The starting design is a 71-residue helical minibinder set against a PadR family transcriptional regulator from Eubacteriales.

Target sequence: MIELIILGFLSYNYPLTLYDIKMAMKKSTEYFASTSQGALHPALVKLNQNGYVKIKEEIKNNRTKKLYSITDAGRERFSELMRQDMGSDKYKSTQLLKMFFFNELSKEEQVHSINTHIMHFQDMEQNLTNIRKEGKVRLDEMGASFKNYKPAKYENDALEFGLAYANFVISWFSDYLKRIEEET

Starting design: NPLVDKAYRLIEENTPDSVREGFEIANKLMDAWSSDEDDGLHSDDDYSRSGLAFRVALALAKEKGLTLNIR

The two are predicted to dock like this:
Amino acid sequence: MIELIILGFLSYNYPLTLYDIKMAMKKSTEYFASTSQGALHPALVKLNQNGYVKIKEEIKNNRTKKLYSITDAGRERFSELMRQDMGSDKYKSTQLLKMFFFNELSKEEQVHSINTHIMHFQDMEQNLTNIRKEGKVRLDEMGASFKNYKPAKYENDALEFGLAYANFVISWFSDYLKRIEEET
Amino acid sequence: NPLVDKAYRLIEENTPDSVREGFEIANKLMDAWSSDEDDGLHSDDDYSRSGLAFRVALALAKEKGLTLNIR
């Protein structure tokens, strides 16, 4: 849901460049949302065409700099999306689909597939742990906290869920790997 | 980065004048470092720290009733 992500970052009522939005996504929503940064520019074009986002061009250091801002219609759209019942998250896992057909693979190939999957979630866990630590240290250095800077609280709450999810995946597949390795 | 560190200290002071000055530093850095392409003149860490300082200072300024110029 790239539309929700873009409008969410622009809802803070200050203009952002494409680079600003990419960096905001890299340090947060990329771990939770099923979307890529490659979809960002086409989505901004579409949001502008629909009247939800406006573009201001500036020239700095002989470069064109595009600043994106949310419109009143964009705010209404964002509020609508935030209040919309999106249904349950649909759990879809390519790894689970592969496991369903693991009879196609040798035991060694199955073990490799599982280890690769664990490794990706270990990387996710490490990255989210670093983001959580960095965020807390930076707030403390400014005399701020989750109590007096609420956006960081909600961002951290989502991050805590991501960590719990990564830990569960790692634990479950580590146990599964032991069972596979014990089979004849 | 000395300028990012200064902004952090000013925001920590949390007075109207110190928040305004801290915001001005963060706003200027964000404006300089926010291009469509990586300019190679800042680290990702410096950018992220400056961005957070900008957001916190803006929130504090609004709470204090300050008028700020945003890029």
């Amino acid at each position: 849901m790239i539309e929700l992500i873009i409008l969410g970052f622009l809802s803070y009522n200050y203009p952002l460049t494409l680079y600003d939005i990419k960096m905001a996504m890299k340090k947060s929503t990329e771990y939770f949302a099923s979307t890529s940064q490659g979809a960002l520019h086409p989505a901004l074009v579409k949001l502008n065409q629909n009247g939800y986002v406006k573009i201001k061009e500036e020239i700095k250091n002989n470069r064109t700099k595009k600043l994106y801002s949310i419109t009143d219609a964009g705010r209404e759209r964002f509020s609508e999306l935030m209040r919309q019942d999106m249904g349950s998250d649909k759990y879809k896992s390519t790894q689970l689909l592969k496991m369903f057909f693991f009879n196609e693979l040798s035991k060694e190939e199955q073990v490799h597939s599982i280890n690769t999957h664990i490794m990706h979630f270990q990387d996710m866990e490490q990255n989210l742990t670093n983001i959580r630590k960095e965020g807390k240290v930076r707030l403390d250095e400014m005399g701020a906290s989750f109590k007096n800077y609420k956006p960081a609280k909600y961002e951290n709450d989502a991050l805590e869920f991501g960590l719990a999810y990564a830990n569960f995946v790692i634990s479950w597949f580590s146990d599964y790997l032991k069972r596979i390795e014990e089979e004849t | 980065n000395p300028l990012v560190d200064k902004a952090y200290r000013l925001i920590e002071e949390n007075t109207p004048d110190s928040v305004r000055e801290g915001f001005e530093i963060a706003n200027k850095l964000m404006d300089a470092w926010s291009s469509d392409e990586d300019d190679g003149l800042h680290s990702d860490d410096d950018y992220s720290r400056s961005g957070l300082a900008f957001r916190v200072a803006l929130a504090l300024a609004k709470e204090k009733g300050l008028t700020l110029n945003i890029r």

Binder helix 3 supplies much of the interface. Its F54 and L58 rest on target Y14, while L52 and V56 join Y8, I11 and E12 of helix 1 around target M142. Salt bridges link D31 to target K60 and K65, D45 to target R138, and R55 to target E155.

Structures and outcomes are computed, not measured, with each mutation's effect inferred from the predicted interface. Each trial changes the working design, meaning the best so far. Residues belong to the binder unless marked as the target's.

Trial 1 is S34E, at a loop serine that touches target T17 and hydrogen-bonds to target D20. The binder ends up binding worse in the prediction. Glutamate keeps the contact with target T17 and pairs with target K65, but sits near the negative target D20, and that repulsion probably outweighs the new salt bridge.

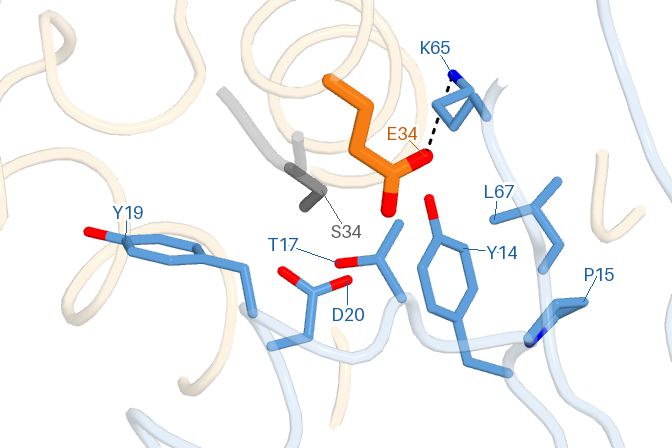
S34E beside target T17, D20 and K65, with the old side chain gray, the new one orange and target residues blue. Here and below, any dashes link polar atoms that lie close in one sampled model; the text follows the consensus of the predictions, so the two can differ.

Trial 2, M30S, changes a helix 2 methionine that only grazes target D20. Predicted association is strongly disfavored relative to the working design, and no reliable pose emerges. So faint a contact does not explain the loss; methionine may help support the binder's own fold.

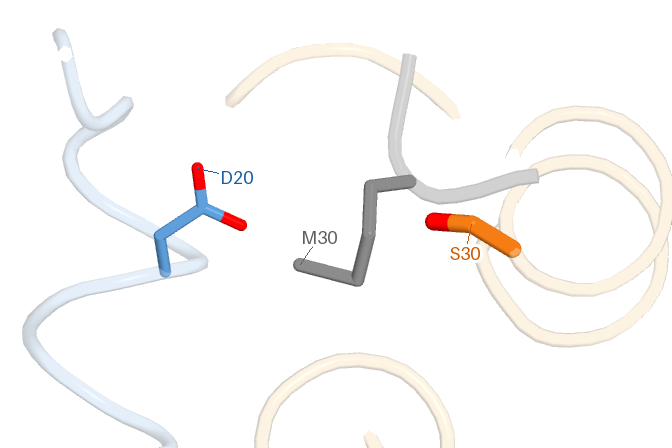
M30S laid onto the earlier design's pose, near target D20.

Trial 3 makes F54I in helix 3, where the phenylalanine lies against target Y14. The variant is predicted to be a far worse binder than the working design and cannot be placed with confidence. In these surroundings, a branched side chain may be unable to supply the packing of the flat ring.

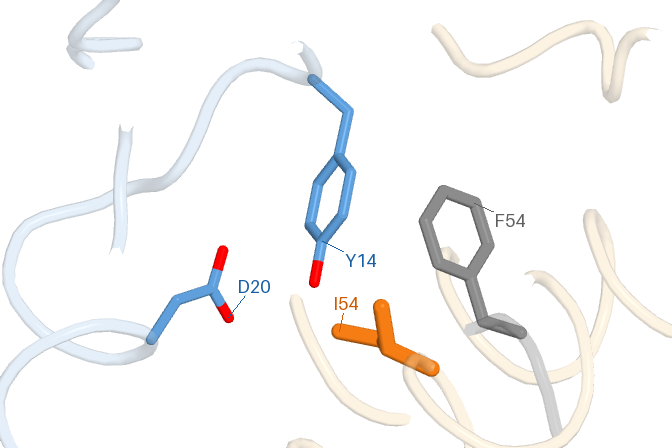
F54I laid onto the earlier design's pose, with target Y14 and D20.

Trial 4, Y47F, removes the hydroxyl from a helix 3 tyrosine that contacts target Y19 and M23 and hydrogen-bonds to target D20. The modelled interface binds about the same, and Y47 stays. Phenylalanine simply rests against target D20. Contacts shift elsewhere, and new backbone hydrogen bonds to target K60 and T17 may offset the losses.

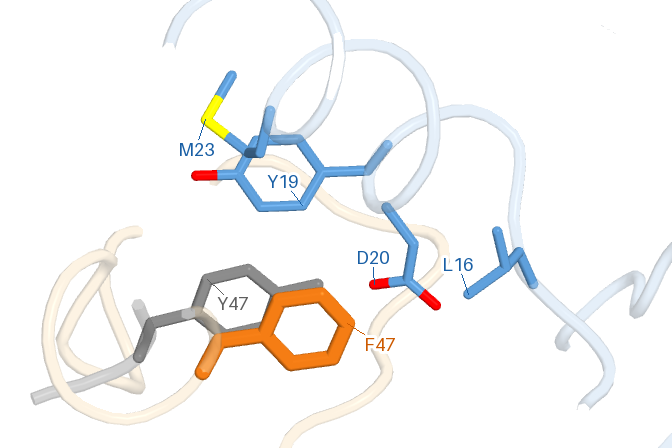
Y47F among target L16, Y19, D20 and M23.

Trial 5 is D45I, at the helix 3 aspartate paired with target R138. The variant is expected to fall far short of the working design in binding. It has no dependable pose, but isoleucine cannot form a salt bridge, so losing the charge pair is a plausible cause.

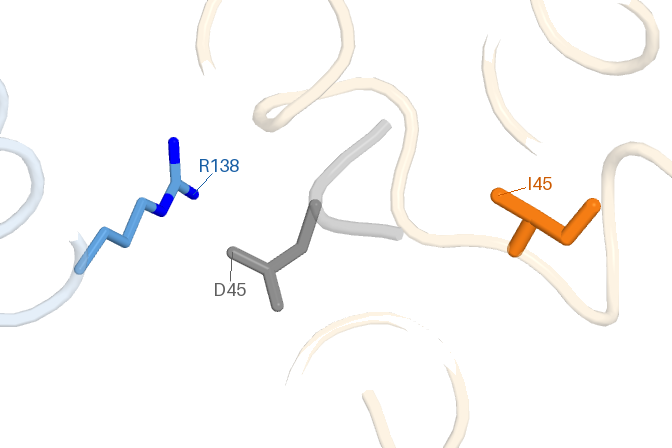
D45I laid onto the earlier design's pose, next to target R138.

Trial 6, G51F, replaces a helix 3 glycine that has no consistent contact with the target. The predicted verdict is an improved binder, and G51F enters the working design. The new ring lies against target Y14 and L16, and R55 gains packing on target Y12. Phenylalanine probably fills unused space over a nonpolar patch, and replacing glycine may also steady the helix.

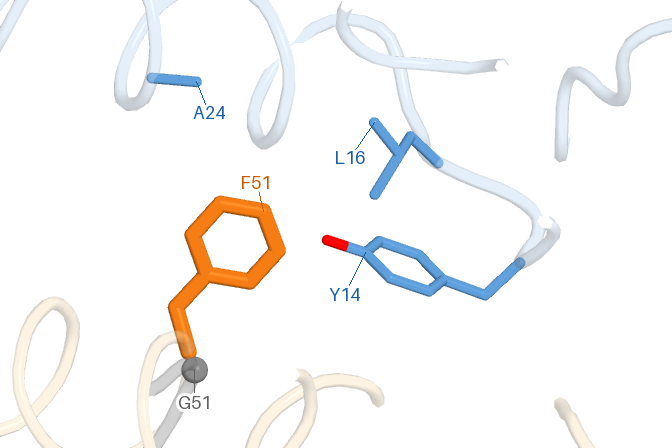
G51F with target Y14, L16 and A24.

Trial 7 makes V56L, enlarging a helix 3 valine that sits against target M142 and Y149. The binder ends up with far worse predicted binding. Leucine touches the same partners, so the contacts do not readily explain the drop. Its longer, differently branched shape may fit this spot poorly.

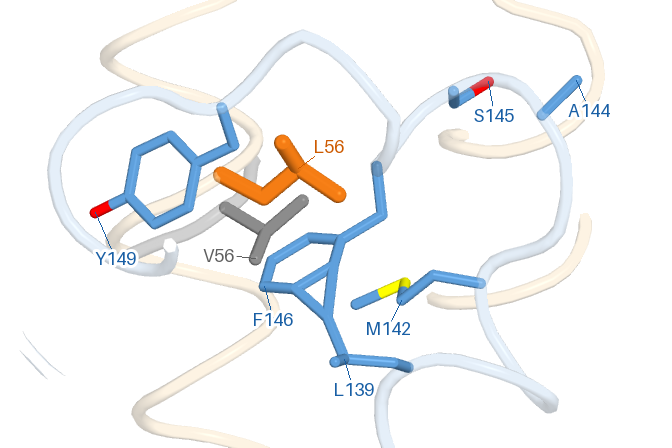
V56L near target L139, M142, F146 and Y149.

Trial 8, F54E, puts an acid in place of the ring that meets target Y14. For this binder, computed association is heavily disfavored relative to the working design. Glutamate still touches target Y14 and even hydrogen-bonds to it. The likely cost is drawing a charge out of water into a nonpolar setting, which a hydrogen bond seldom repays.

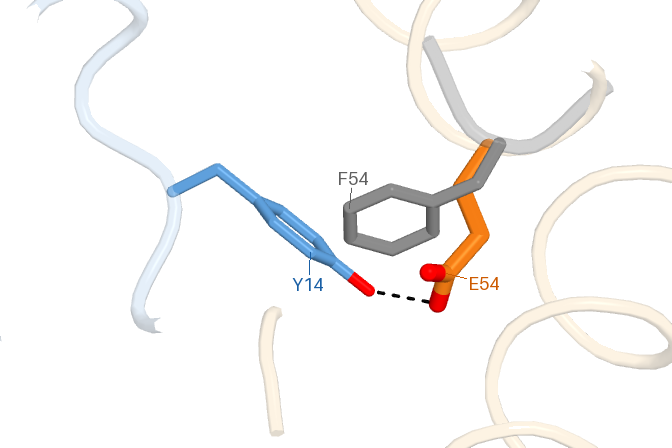
F54E against target Y14.

Trial 9 is F54D, a shorter acid at the same contact with target Y14. The variant is modelled as a much worse binder than the working design, with no trustworthy pose. Aspartate presumably pays a similar price for its charge, and it is also less suited to a helix.

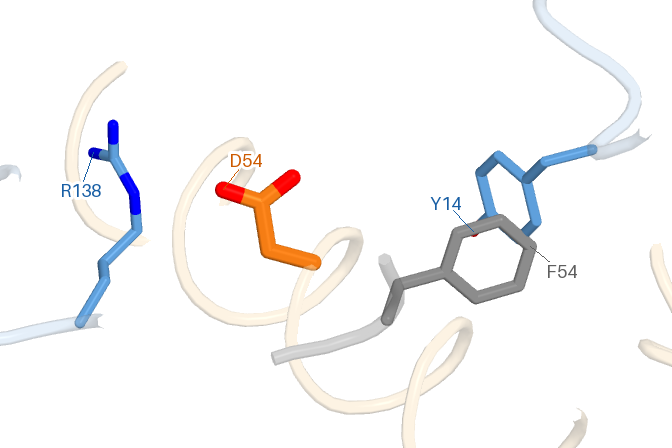
F54D with target Y14 and R138.

Trial 10, L58V, shortens another helix 3 residue resting on target Y14. The interface is predicted to bind much as before, and L58 is retained. Valine still reaches target Y14, and F51 picks up target A24, though hydrogen bonds to target K65 disappear. A smaller nonpolar side chain seems sufficient here.

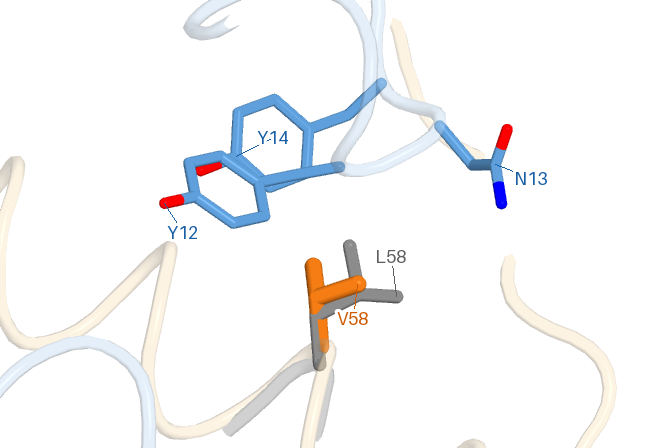
L58V beside target Y12, N13 and Y14.

Trial 11 makes E37D in the loop, where glutamate lies along target R63 and forms a salt bridge with it. The variant is expected to roughly equal the working design in binding, so E37 stays. The shorter aspartate holds no steady contact with the target, which suggests that this salt bridge contributes little.

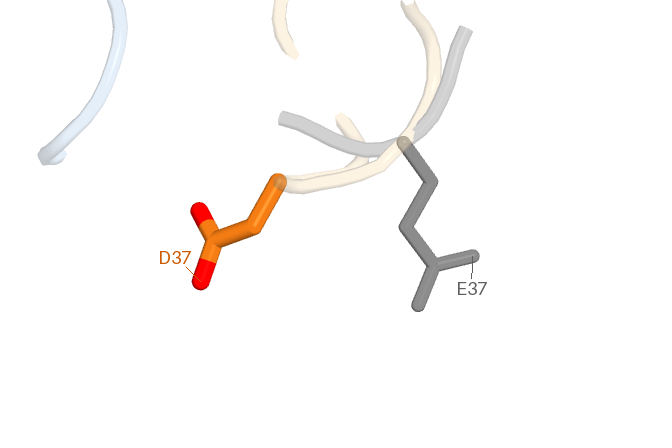
E37D with the old binder laid onto the new pose and no target residue close enough to draw.

Trial 12 is R55H. This helix 3 arginine hydrogen-bonds to target Y12 and Y149, leans on both and on target Y14, and pairs with target E155. The computed verdict is an impaired binder. Histidine touches target Y12 and Y14 and hydrogen-bonds to the latter, but loses target Y149 and E155, probably because it is shorter and mostly uncharged.

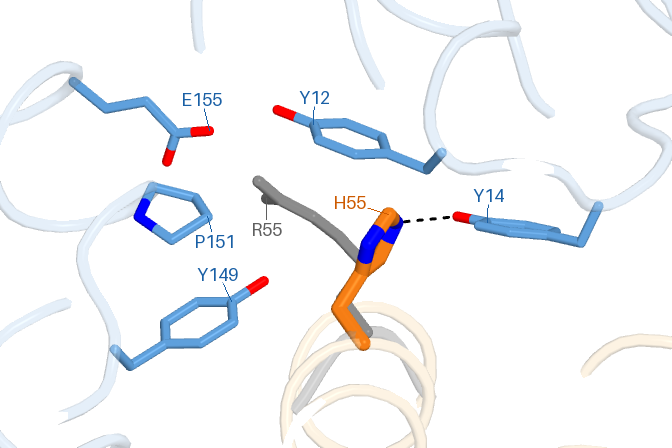
R55H among target Y12, Y14, Y149 and E155.

Trial 13, L52A, trims a helix 3 leucine in contact with target R138, L139 and M142. The binder ends up binding about as well in the prediction, and L52 is kept. Alanine only brushes target R138 and M142, while D38 gains a salt bridge to target R63. Either the leucine adds little or the new pair compensates.

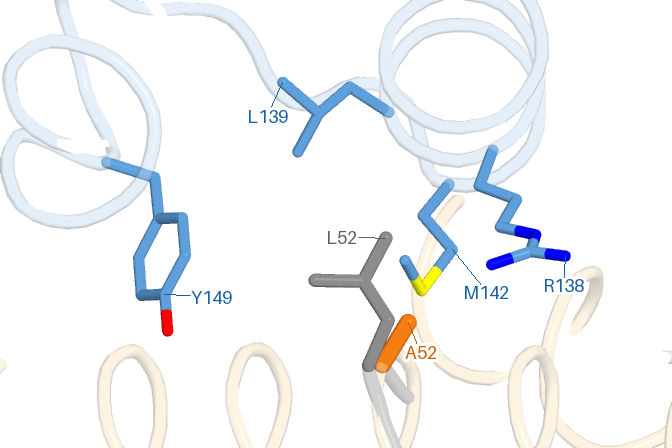
L52A facing target R138, L139 and M142.

Trial 14 makes D36E, lengthening a loop aspartate that touches target Y19 and pairs with target K22. Predicted association is favored over the working design, so D36E is carried forward alongside G51F. Glutamate keeps both partners. Nearby, D38 pairs with target R63, and hydrogen bonds to target K65 give way to packing by S34. The extra reach may let the loop settle more comfortably.

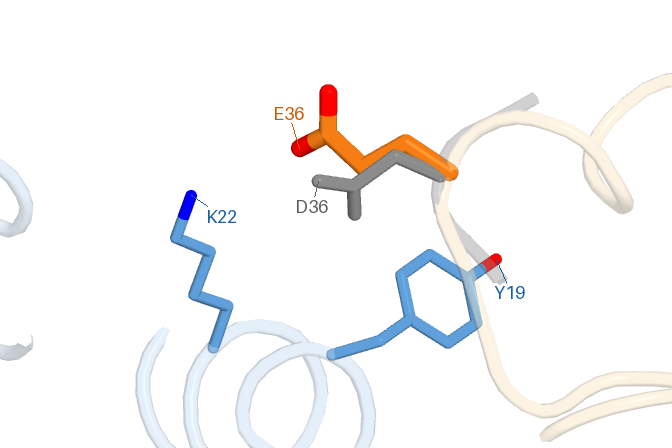
D36E with target Y19 and K22.

Trial 15, E36I, places a nonpolar side chain at that same contact with target Y19 and K22. The variant is predicted to be a far worse binder than the working design, and its placement is uncertain. Since both acids can pair with target K22, the loss of charge is a likely cause, though branching may also strain the loop.

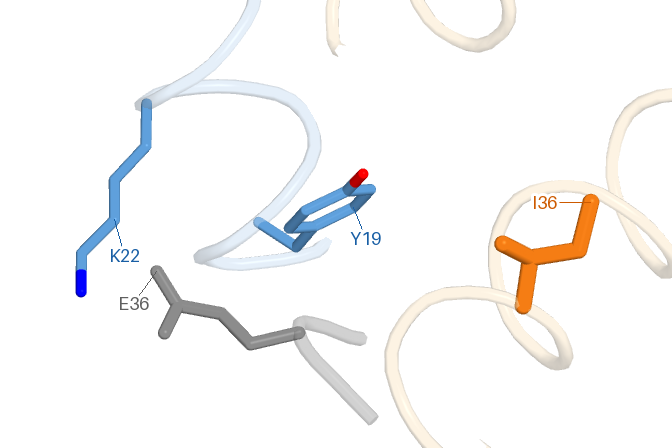
E36I laid onto the earlier design's pose, with target Y19 and K22.

Trial 16 applies F54I to the current working design, again replacing the ring beside target Y14. The modelled interface binds better, and the mutation is kept. Isoleucine holds the contact with target Y14, which now also meets F23 and gains a hydrogen bond from N27, while F51 no longer touches it. The same mutation fares very badly in trial 3, before G51F and D36E are present. F51, a helical turn away, may supply bulk that makes a smaller residue useful at 54, but no variant separates its role from that of E36.

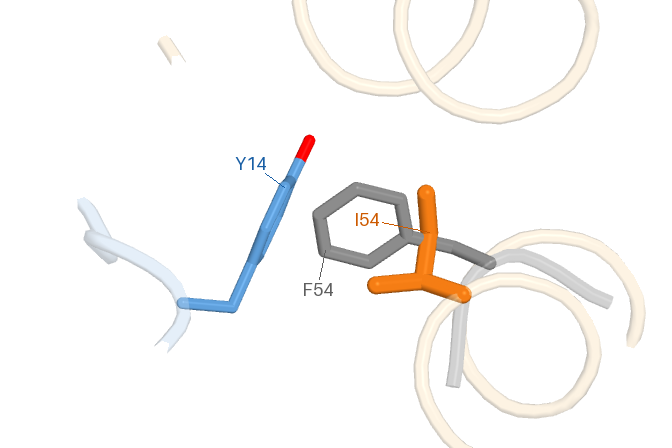
F54I beside target Y14.

Trial 17 is E12I, at a helix 1 glutamate lying against target M142. The variant is expected to fall short of the working design in binding. Isoleucine keeps that contact, but Y8 loses target R138, and S35 and D38 lose their bonds to target R63. The local contact offers no clear explanation; the position may be exposed enough to prefer a polar residue.

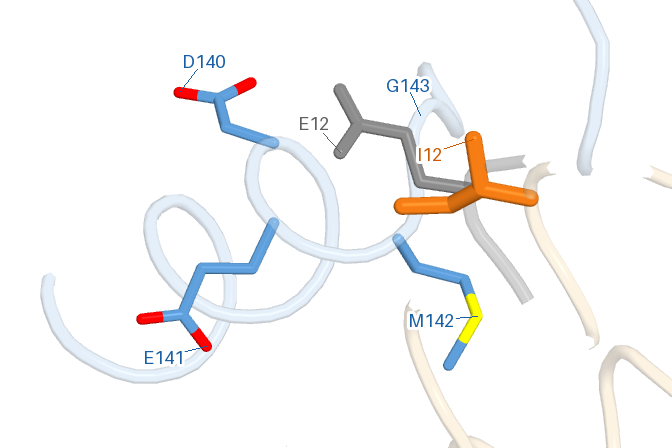
E12I near target E141, M142 and G143.

Trial 18, R55L, replaces the arginine that hydrogen-bonds to target Y12 and Y149 and pairs with target E155. The verdict is a binder with impaired predicted binding. Leucine retains only packing against target Y12. As with histidine, the likely shortfall is the absence of a long, positively charged side chain that reaches target Y149 and E155.

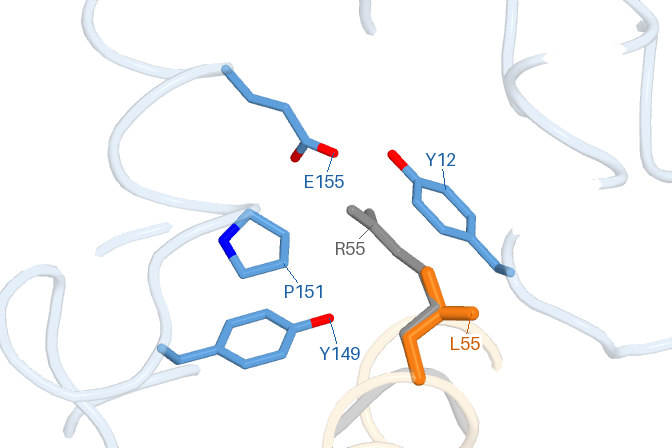
R55L among target Y12, Y149, P151 and E155.

The best design overall carries D36E, G51F and F54I. It is predicted to bind far better than the start, and its interface is modelled with confidence.

Final design: NPLVDKAYRLIEENTPDSVREGFEIANKLMDAWSSEEDDGLHSDDDYSRSFLAIRVALALAKEKGLTLNIR

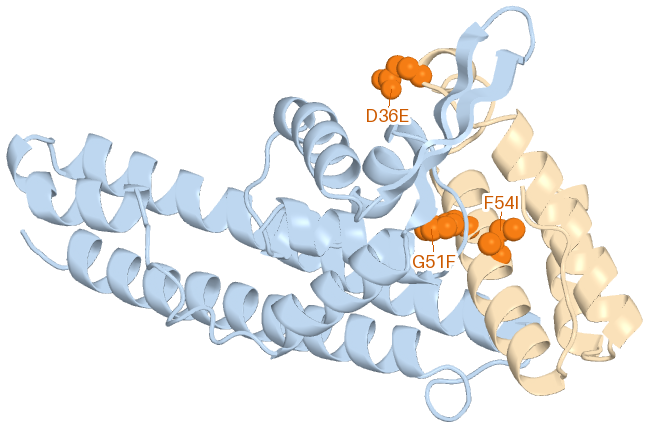
The whole final complex, with the target pale blue, the binder pale orange and the side chains changed from the start as orange spheres.

Against this target, the predictions favor nonpolar cover over target Y12, Y14 and L16, supplied mainly by helix 3. Phenylalanine is preferred to glycine at 51, and either leucine or valine serves at 58. Position 54 needs a hydrophobic residue, with isoleucine preferred only in the design that already has F51 and E36. Valine suits position 56, against target M142 and Y149, and methionine is worth keeping at 30.

Around this core, the predictions favor complementary charges: arginine at 55 for target E155 and the neighboring tyrosines, aspartate at 45 for target R138, and an acid, preferably glutamate, at 36 near target Y19 and K22, although the final pose retains only its contact with the tyrosine. The hydroxyl of Y47, the bulk of L52 and the reach of E37 each appear dispensable. The changes to avoid are an acid at 54 or at 34 near target D20, leucine at 56, serine at 30, histidine or leucine at 55, and isoleucine in place of the acids at 12, 36 and 45.